Substitutions in a minibinder against a DUF1795 domain-containing protein

The target was a DUF1795 domain-containing protein from a Candidatus Methanomethylophilaceae archaeon.

Target sequence: MDAVVANGEVSIPCPEGFKELDQAKLDSLYLDENHDRVGISDEERHMIVCLFWHKANPLLSKLANAKDICTSTEKRMSRRMGGNGYALETFFERTICGQQGQGFRHTYDLQGIEYTSEIIIFKRDNVCYTLYTYARTENMEGCRPILDGIVDSMCFL

Starting binder sequence: MIKIKFSKKGLIALIKELIKEIENGESLFDLFKKNPKIRELFRNALKQNMKNDDVRFLYKIYFDE

Backbone model:
């Protein structure tokens, strides 16, 4: 199975139907100016998996834990997507790349289409990773196993 | 409220003090709830050092409205 590599150390499987996103598409998907990211998408089924990261000074990294970052990210997303019917569904924890991930699931509308999205924060050493996934809500019964399968198969190299 | 100027060295010293204040398992958000004056002090220290990428990252997490 093909894979993309993030930060030289995270393997993200790229199953059939998915293609690596180019930089222009990545820039359109996230509101932050951080350019440390990779992503894959299935354009036919309208699915995305995108991983962002921030390498921090070791001292400063000790201050911000994944739960605080997750909470802050949800607040920012709520503000930015408020005009798109943003609704928080739940916060959750899950294992990702063998790490404890802190995440939230939410919905929003774009051009009359509802999307369900998850953001998951995890850290390794002094690197903070943010995973962003979405698919159309009406397709989640079929898409959720695929997205979860990708996340379950992510690993540090 | 005292307006304190923060150099990069002053910010580093404040960060080391904040790390000492954090109890096992406590987050920086929890510390800020217990001590709002420390929250404002940290906010001002970060604002004075925003050329640094790590400072901007922390500011975004804890203070970006």
């Amino acid at each position: 199975m093909d894979a993309v590599v993030a930060n030289g150390e995270v393997s993200i499987p790229c199953p059939e139907g998915f293609k690596e996103l180019d930089q222009a598409k990545l820039d359109s998907l996230y509101l932050d100016e951080n350019h440390d990211r990779v992503g894959i998408s299935d354009e036919e089924r309208h699915m995305i998996v995108c991983l962002f990261w921030h390498k921090a000074n070791p001292l400063l990294s000790k201050l911000a834990n994944a739960k605080d970052i997750c909470t802050s990210t949800e607040k920012r997303m709520s503000r930015r997507m408020g005009g798109n019917g943003y609704a928080l569904e739940t916060f959750f924890e899950r294992t990702i790349c063998g790490q404890q991930g802190q995440g939230f699931r939410h919905t929003y509308d774009l051009q009359g289409i509802e999307y369900t999205s998850e953001i998951i924060i995890f850290k390794r050493d002094n690197v903070c990773y943010t995973l962003y996934t979405y698919a159309r809500t009406e397709n989640m019964e079929g898409c959720r196993p695929i997205l979860d399968g990708i996340v379950d198969s992510m690993c540090f190299l | 409220m005292i307006k304190i100027k923060f150099s990069k060295k002053g910010l580093i010293a404040l960060i080391k003090e904040l790390i000492k204040e954090i109890e096992n398992g406590e987050s920086l958000f929890d510390l800020f709830k217990k001590n709002p004056k420390i929250r404002e002090l940290f906010r001002n220290a970060l604002k004075q050092n925003m050329k640094n990428d790590d400072v901007r990252f922390l500011y975004k997490i804890y203070f970006d409205e």

All structures and effects on binding were computed from a model's view of the interface, and none was measured.

Trial 1. The binder substitutions L28M and K60Y were predicted to be neutral, so the starting design remained the running best. In helix 2, M28 kept the backbone hydrogen bond to target D68 but lost contact with target L63. In helix 4, Y60 removed a positive charge beside target R76 and added a hydrogen bond to it. Gains and losses may have cancelled.

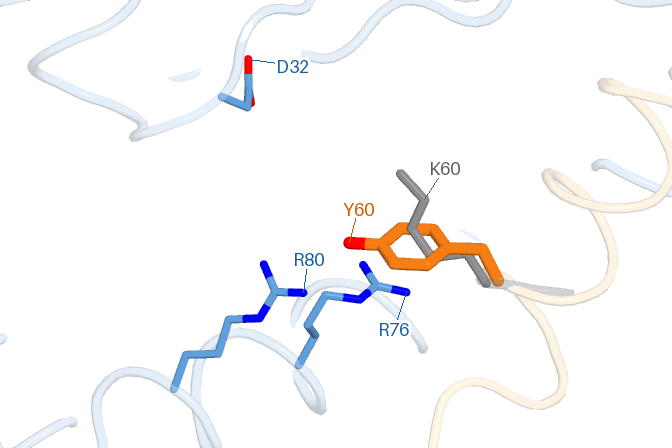
K60Y beside target D32, R76 and R80, with the old side chain gray, the new one orange and target residues blue. Only one of the repeated predictions is pictured each time, with dashes for its possible hydrogen bonds; only those that persist from model to model count as bonds in the text.

Trial 2. K60R with D64L left the modelled interaction about as strong as before, and neither was kept. Binder R60 formed a salt bridge with target D32 but sat near the like charge of target R76. Binder L64 lacked the aspartate's backbone hydrogen bond to target R79.

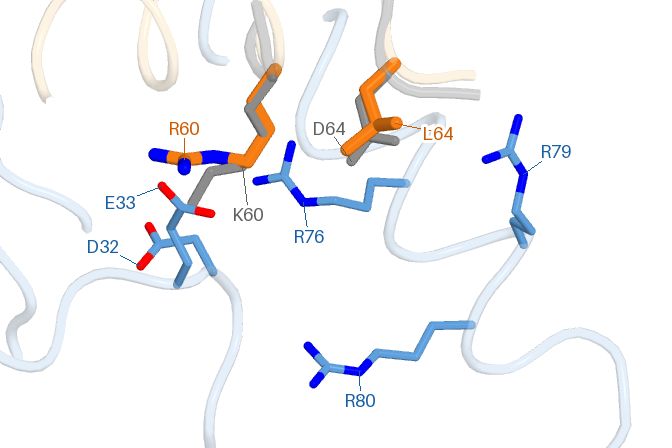
K60R and D64L with target D32, E33, R76, R79 and R80.

Trial 3. With L28N and I61H, the design was predicted to bind far worse and was discarded. Binder L28 had rested against target L63, and binder I61 against target I69. The variant could not be placed reliably, so its contacts were unknown. Polar groups plausibly suited these hydrophobic spots poorly, though neither substitution was tested alone.

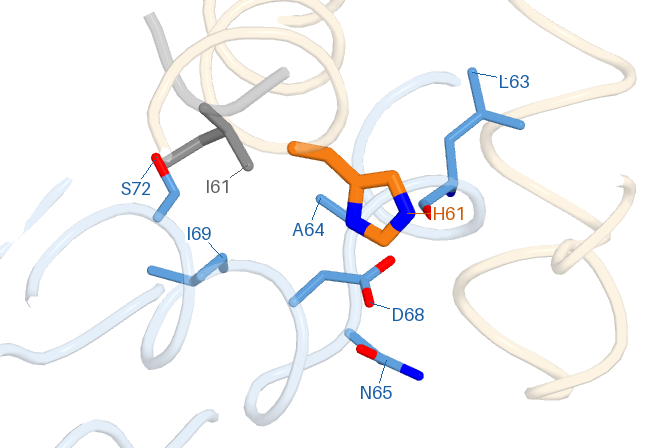
I61H laid onto the earlier design's pose, near target L63, D68, I69 and S72.

Trial 4. F57W was predicted to be beneficial and gave a new running best. In binder helix 4, phenylalanine had touched target H54 and C128. Tryptophan kept both and also reached target A56, A64 and I69. The larger ring probably filled this mostly nonpolar surface more completely, outweighing the loss of binder L28's contact with target L63 and binder K60's backbone hydrogen bond to target R76.

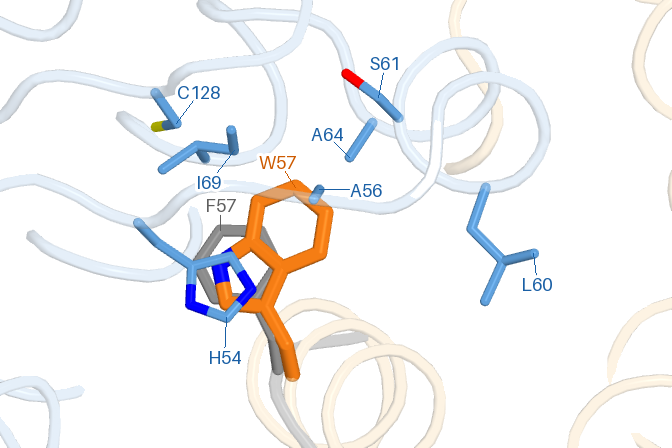
F57W among target H54, A56, A64, I69 and C128.

Trial 5. I19K and F29M made little difference to predicted binding and were dropped. In helix 1, binder I19 had touched target L59, K62 and L63, whereas lysine retained only L59. Binder M29 preserved the contacts with target D68 and T71 and added S72, which may have offset that loss.

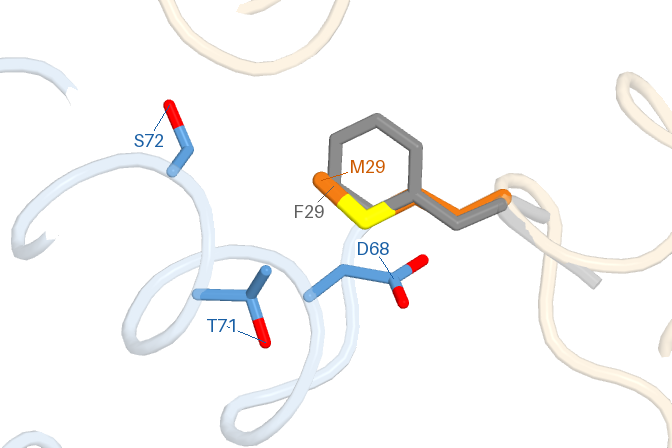
F29M beside target D68, T71 and S72.

Trial 6. K60R alone was predicted to be neutral and was not adopted. In the running best, binder K60 formed a salt bridge with target D32 while lying near target R76 and R80. Arginine lost the bridge but also the proximity to R80, perhaps giving up an attraction and a repulsion together.

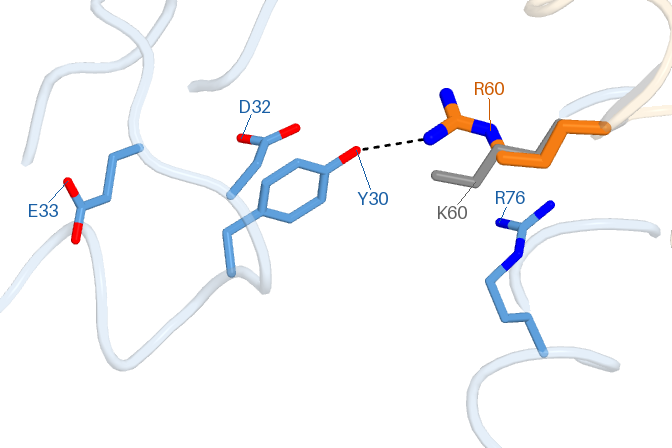
K60R with target Y30, D32, E33 and R76.

Trial 7. With L11F and L28M the modelled interaction got stronger, and both joined the running best. Binder L11, in helix 1, had made no consistent target contact, but phenylalanine reached target L60. Binder M28 regained contact with target L63 and kept the backbone hydrogen bond to target D68. Fuller coverage of the two leucines was a likely explanation, although this trial could not divide the credit.

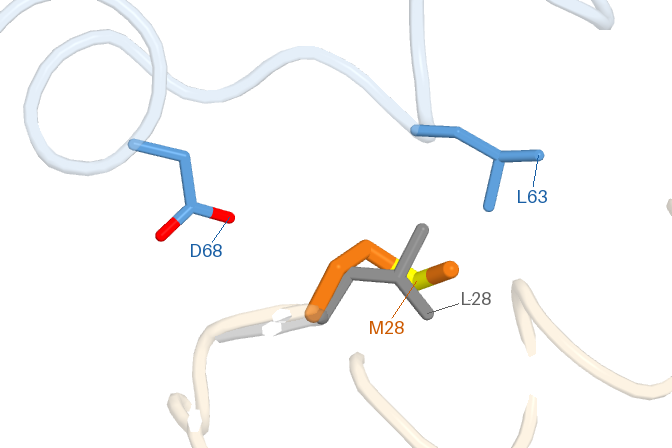
L28M beside target L63 and D68.

Trial 8. Y62F and E65N together were predicted to be neutral, leaving the running best unchanged. Without its hydroxyl, binder residue 62 lost hydrogen bonds to target D68 and the target L63 backbone, but the ring lay against target L63, A64 and D68. At the binder's C terminus, E65 had only grazed target R79, while asparagine touched target K75. Added packing may have replaced the lost bonds.

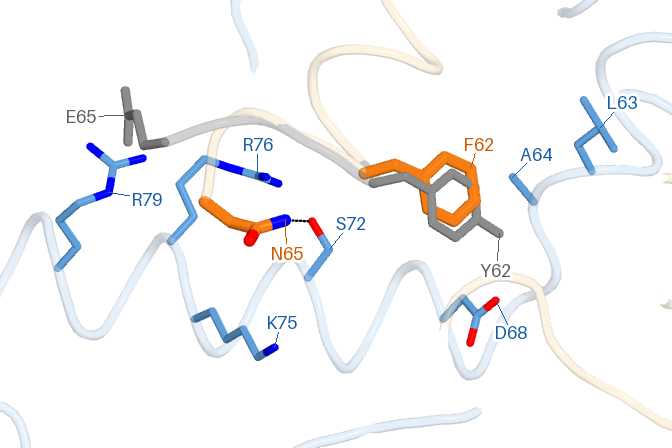
Y62F and E65N with target L63, A64, D68, K75 and R79.

Trial 9. The variant carrying M28L and E65N was predicted to bind about as well as the running best and was set aside. Leucine made the same contacts as methionine. Binder N65 gained hydrogen bonds to target S72 and, through its backbone, target R79. Neighbouring binder D64 lost a salt bridge to that arginine, possibly evening the balance.

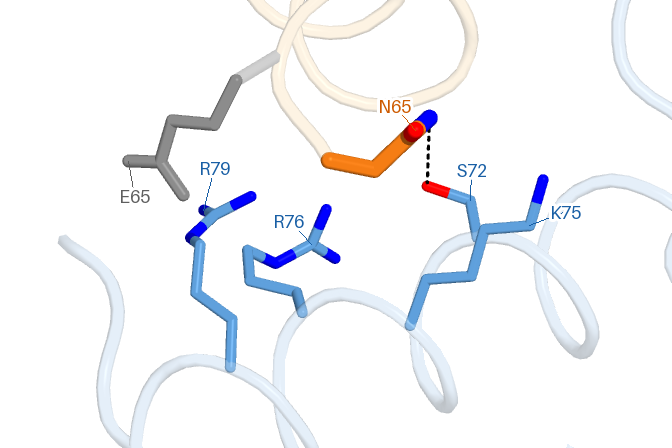
E65N near target S72, K75, R76 and R79, with the old binder laid onto the new pose.

Trial 10. S27G with E65N strengthened the modelled interaction, and both were carried forward. In the loop before binder helix 2, glycine gave up serine's hydrogen bond to target D68, while the backbone of binder F29 gained one. Binder N65 lay against target S72 and K75 and made a backbone hydrogen bond to target R79. Glycine may have let the loop settle around target D68. E65N had appeared in two neutral pairs, hinting at a role for S27G, but no variant isolated it.

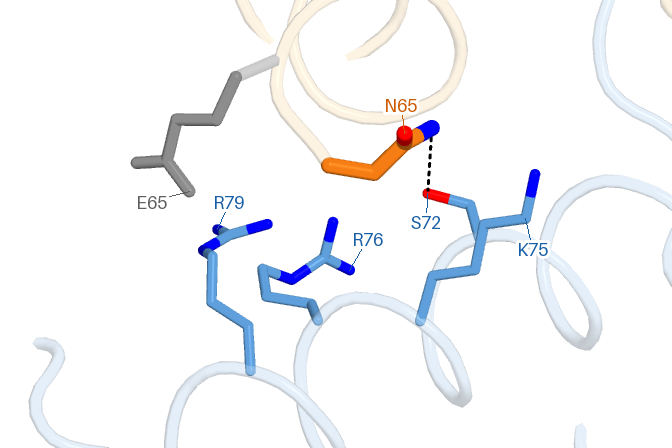
E65N with target S72, K75, R76 and R79, the old binder overlaid on the new pose.

Trial 11. I19Y was predicted to be deleterious and was rejected. Tyrosine kept the contacts with target L59, K62 and L63 and added a hydrogen bond to the L59 backbone, while binder K16 lost contact with that leucine. These contacts did not clearly explain the decline.

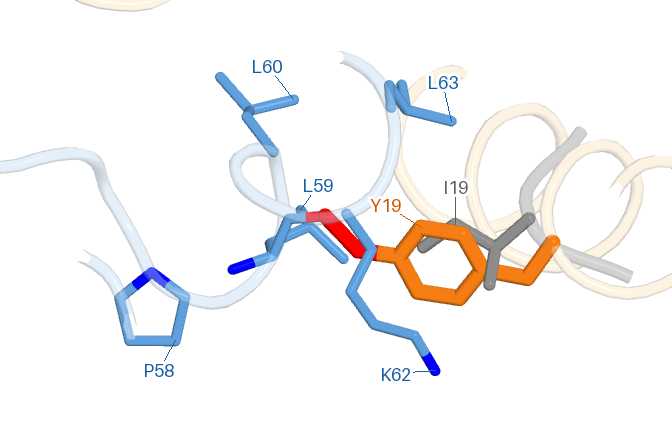
I19Y beside target L59, K62 and L63.

Trial 12. D64E had no appreciable effect on predicted binding and was not kept. Binder D64 had only brushed target R76 and R79. Glutamate carried the same charge and bonded to target R79 through its backbone, so the longer side chain apparently added little.

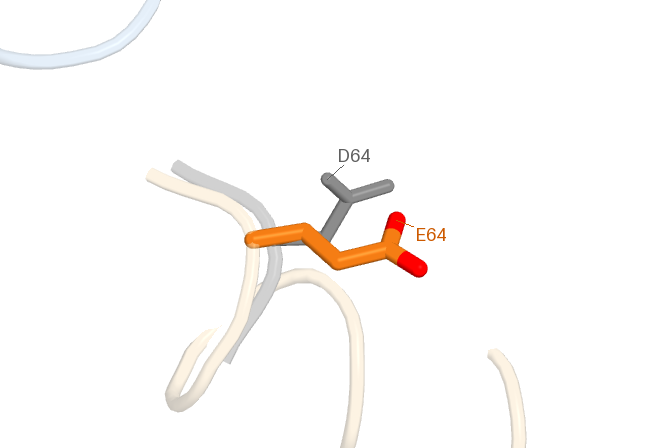
D64E, with no target residue close enough to be drawn.

Trial 13. K60R, made on the updated running best, was again predicted to be neutral and was left out. Arginine gained a salt bridge to target D32 but stopped packing against target R76, while remaining near its positive charge. The mixed charges here may explain why neither basic residue had an advantage.

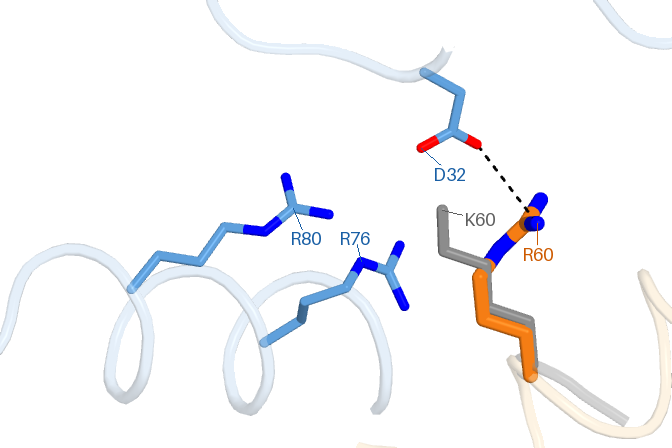
K60R among target D32, R76 and R80.

Trial 14. After M28L and Y62F the modelled interaction was essentially unchanged, and the running best stood. Binder L28 matched methionine's contacts with target L63 and D68. Binder F62 again exchanged two hydrogen bonds for packing against target L63, suggesting that the hydroxyl was dispensable when a hydrophobic ring remained.

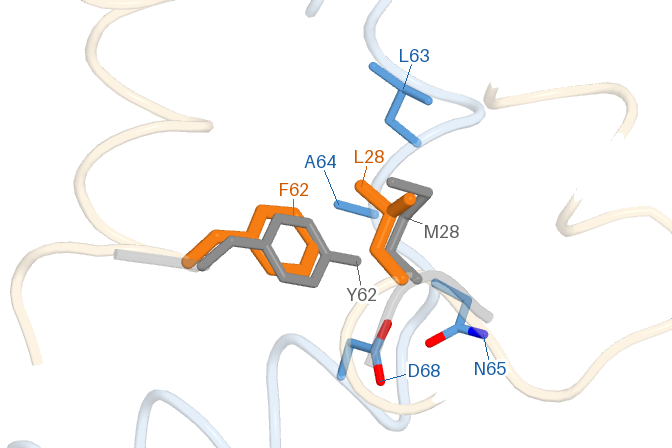
Y62F and M28L with target L63, A64, N65 and D68.

Trial 15. M28L paired with L41K was predicted to be neutral, and neither was retained. Binder position 28 kept its contacts, and position 41, in helix 3, had no lasting contact with the target as either residue. The repeated tolerance of M28L suggested, without proving it, that L11F had mattered more in trial 7.

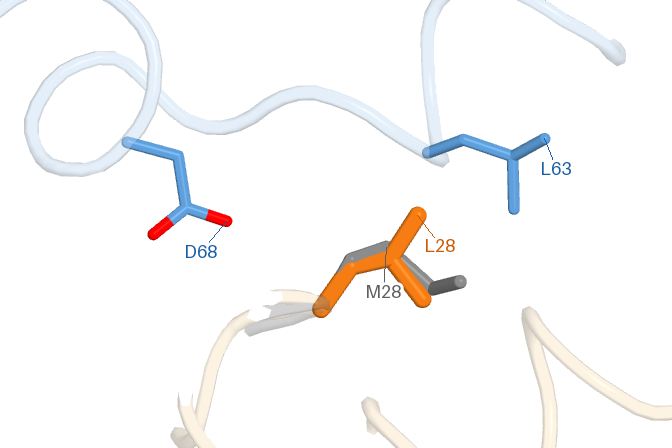
M28L beside target L63 and D68.

Trial 16. I15K and Y62H made the modelled interaction much weaker and were discarded. Binder I15 had touched target L59, L60 and L63, and lysine held none of them. Along helix 1, binder F11 also lost target L60, and binder K16 and I19 lost target L59. Binder H62 kept only the hydrogen bond to the target L63 backbone. A charge facing the leucines probably loosened helix 1, though the smaller, more polar ring at 62 may have contributed.

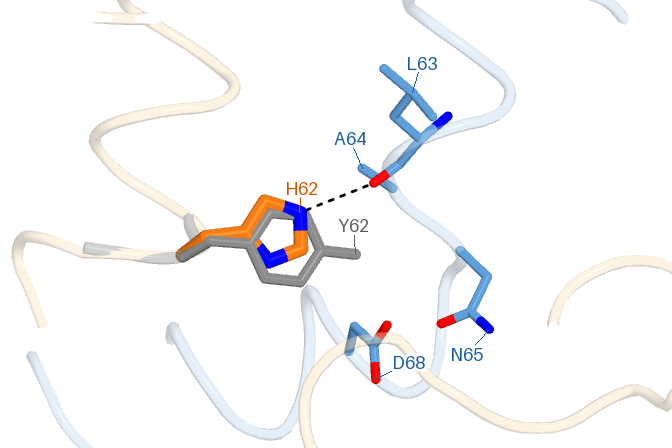
Y62H with target L63, A64, N65 and D68.

Trial 17. With I15V the design was predicted to bind about equally well, so isoleucine stayed. Valine still reached target L59, L60 and L63. A branched hydrophobic side chain one carbon smaller appeared sufficient for this patch.

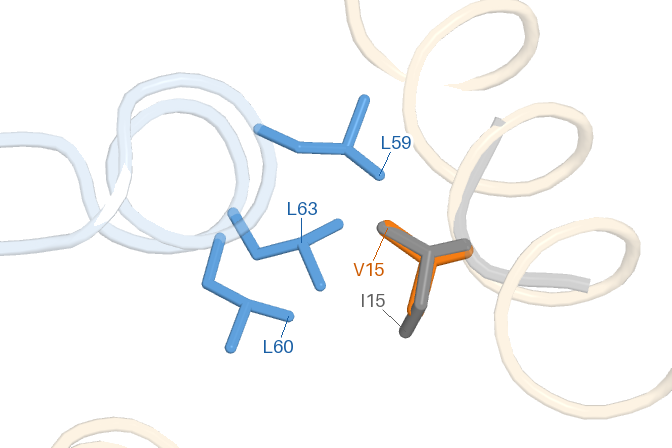
I15V beside target L59, L60 and L63.

Trial 18. I19T with N52F was predicted to be strongly deleterious, and both were dropped. Binder I19 had lain against target L59, K62 and L63, while binder loop residue N52 had scarcely reached target L60. No dependable pose emerged, so contacts could not establish the cause. Threonine may have covered the leucines poorly, or phenylalanine may have disturbed the loop.

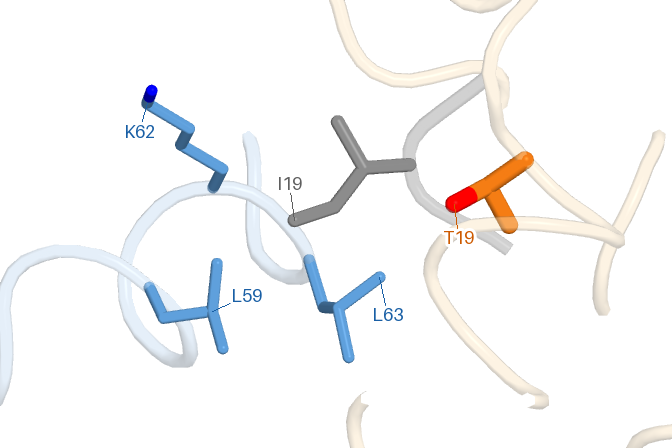
I19T laid onto the earlier design's pose, near target L59, K62 and L63.

Trial 19. K33E left predicted binding about the same and was not carried forward. Neither residue at this position in binder helix 2 made a persistent target contact, which probably explained why the charge reversal was tolerated.

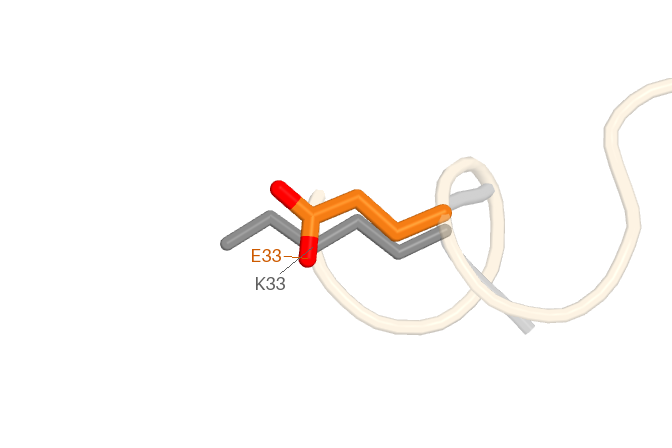
K33E, with no target residue near enough to be shown.

The overall best design came from trial 10 and carried L11F, S27G, L28M, F57W and E65N. It was predicted to bind far better than the starting design, with a confidently modelled interface.

Final binder sequence: MIKIKFSKKGFIALIKELIKEIENGEGMFDLFKKNPKIRELFRNALKQNMKNDDVRWLYKIYFDN

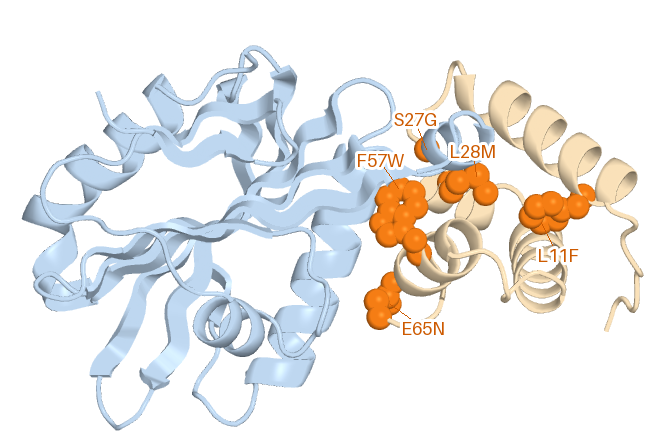
The whole final complex, with the target pale blue, the binder pale orange and side chains that differ from the start as orange spheres.

The predictions favored hydrophobic coverage of target L59, L60 and L63, supplied by binder F11, I15, I19, I22, M28, F42 and L58. Valine also served at binder position 15, and leucine at 28. At binder position 57 they favored tryptophan, spanning target H54, A56, A64 and C128, the only gain traced to a single substitution. Nearby, binder I61 covered target I69, and binder position 62 accepted tyrosine or phenylalanine.

Polar contacts bordered this core. Binder D54 hydrogen-bonded to target H54 and the target N57 backbone, and the backbone of binder residues 28 and 29 bonded to target D68. Binder G27 and N65 were favored as a pair. Substitutions at binder positions 60 and 64, near the target's arginines, brought no predicted gain, nor did those at 33 and 41, which lacked stable contacts.

The predictions disfavored tyrosine at binder position 19 and, much more strongly, the pairs L28N with I61H, I15K with Y62H, and I19T with N52F. Each pair put a polar or charged side chain at a hydrophobic contact. Although I19K was tolerated alongside F29M, the predictions generally favored keeping those positions nonpolar.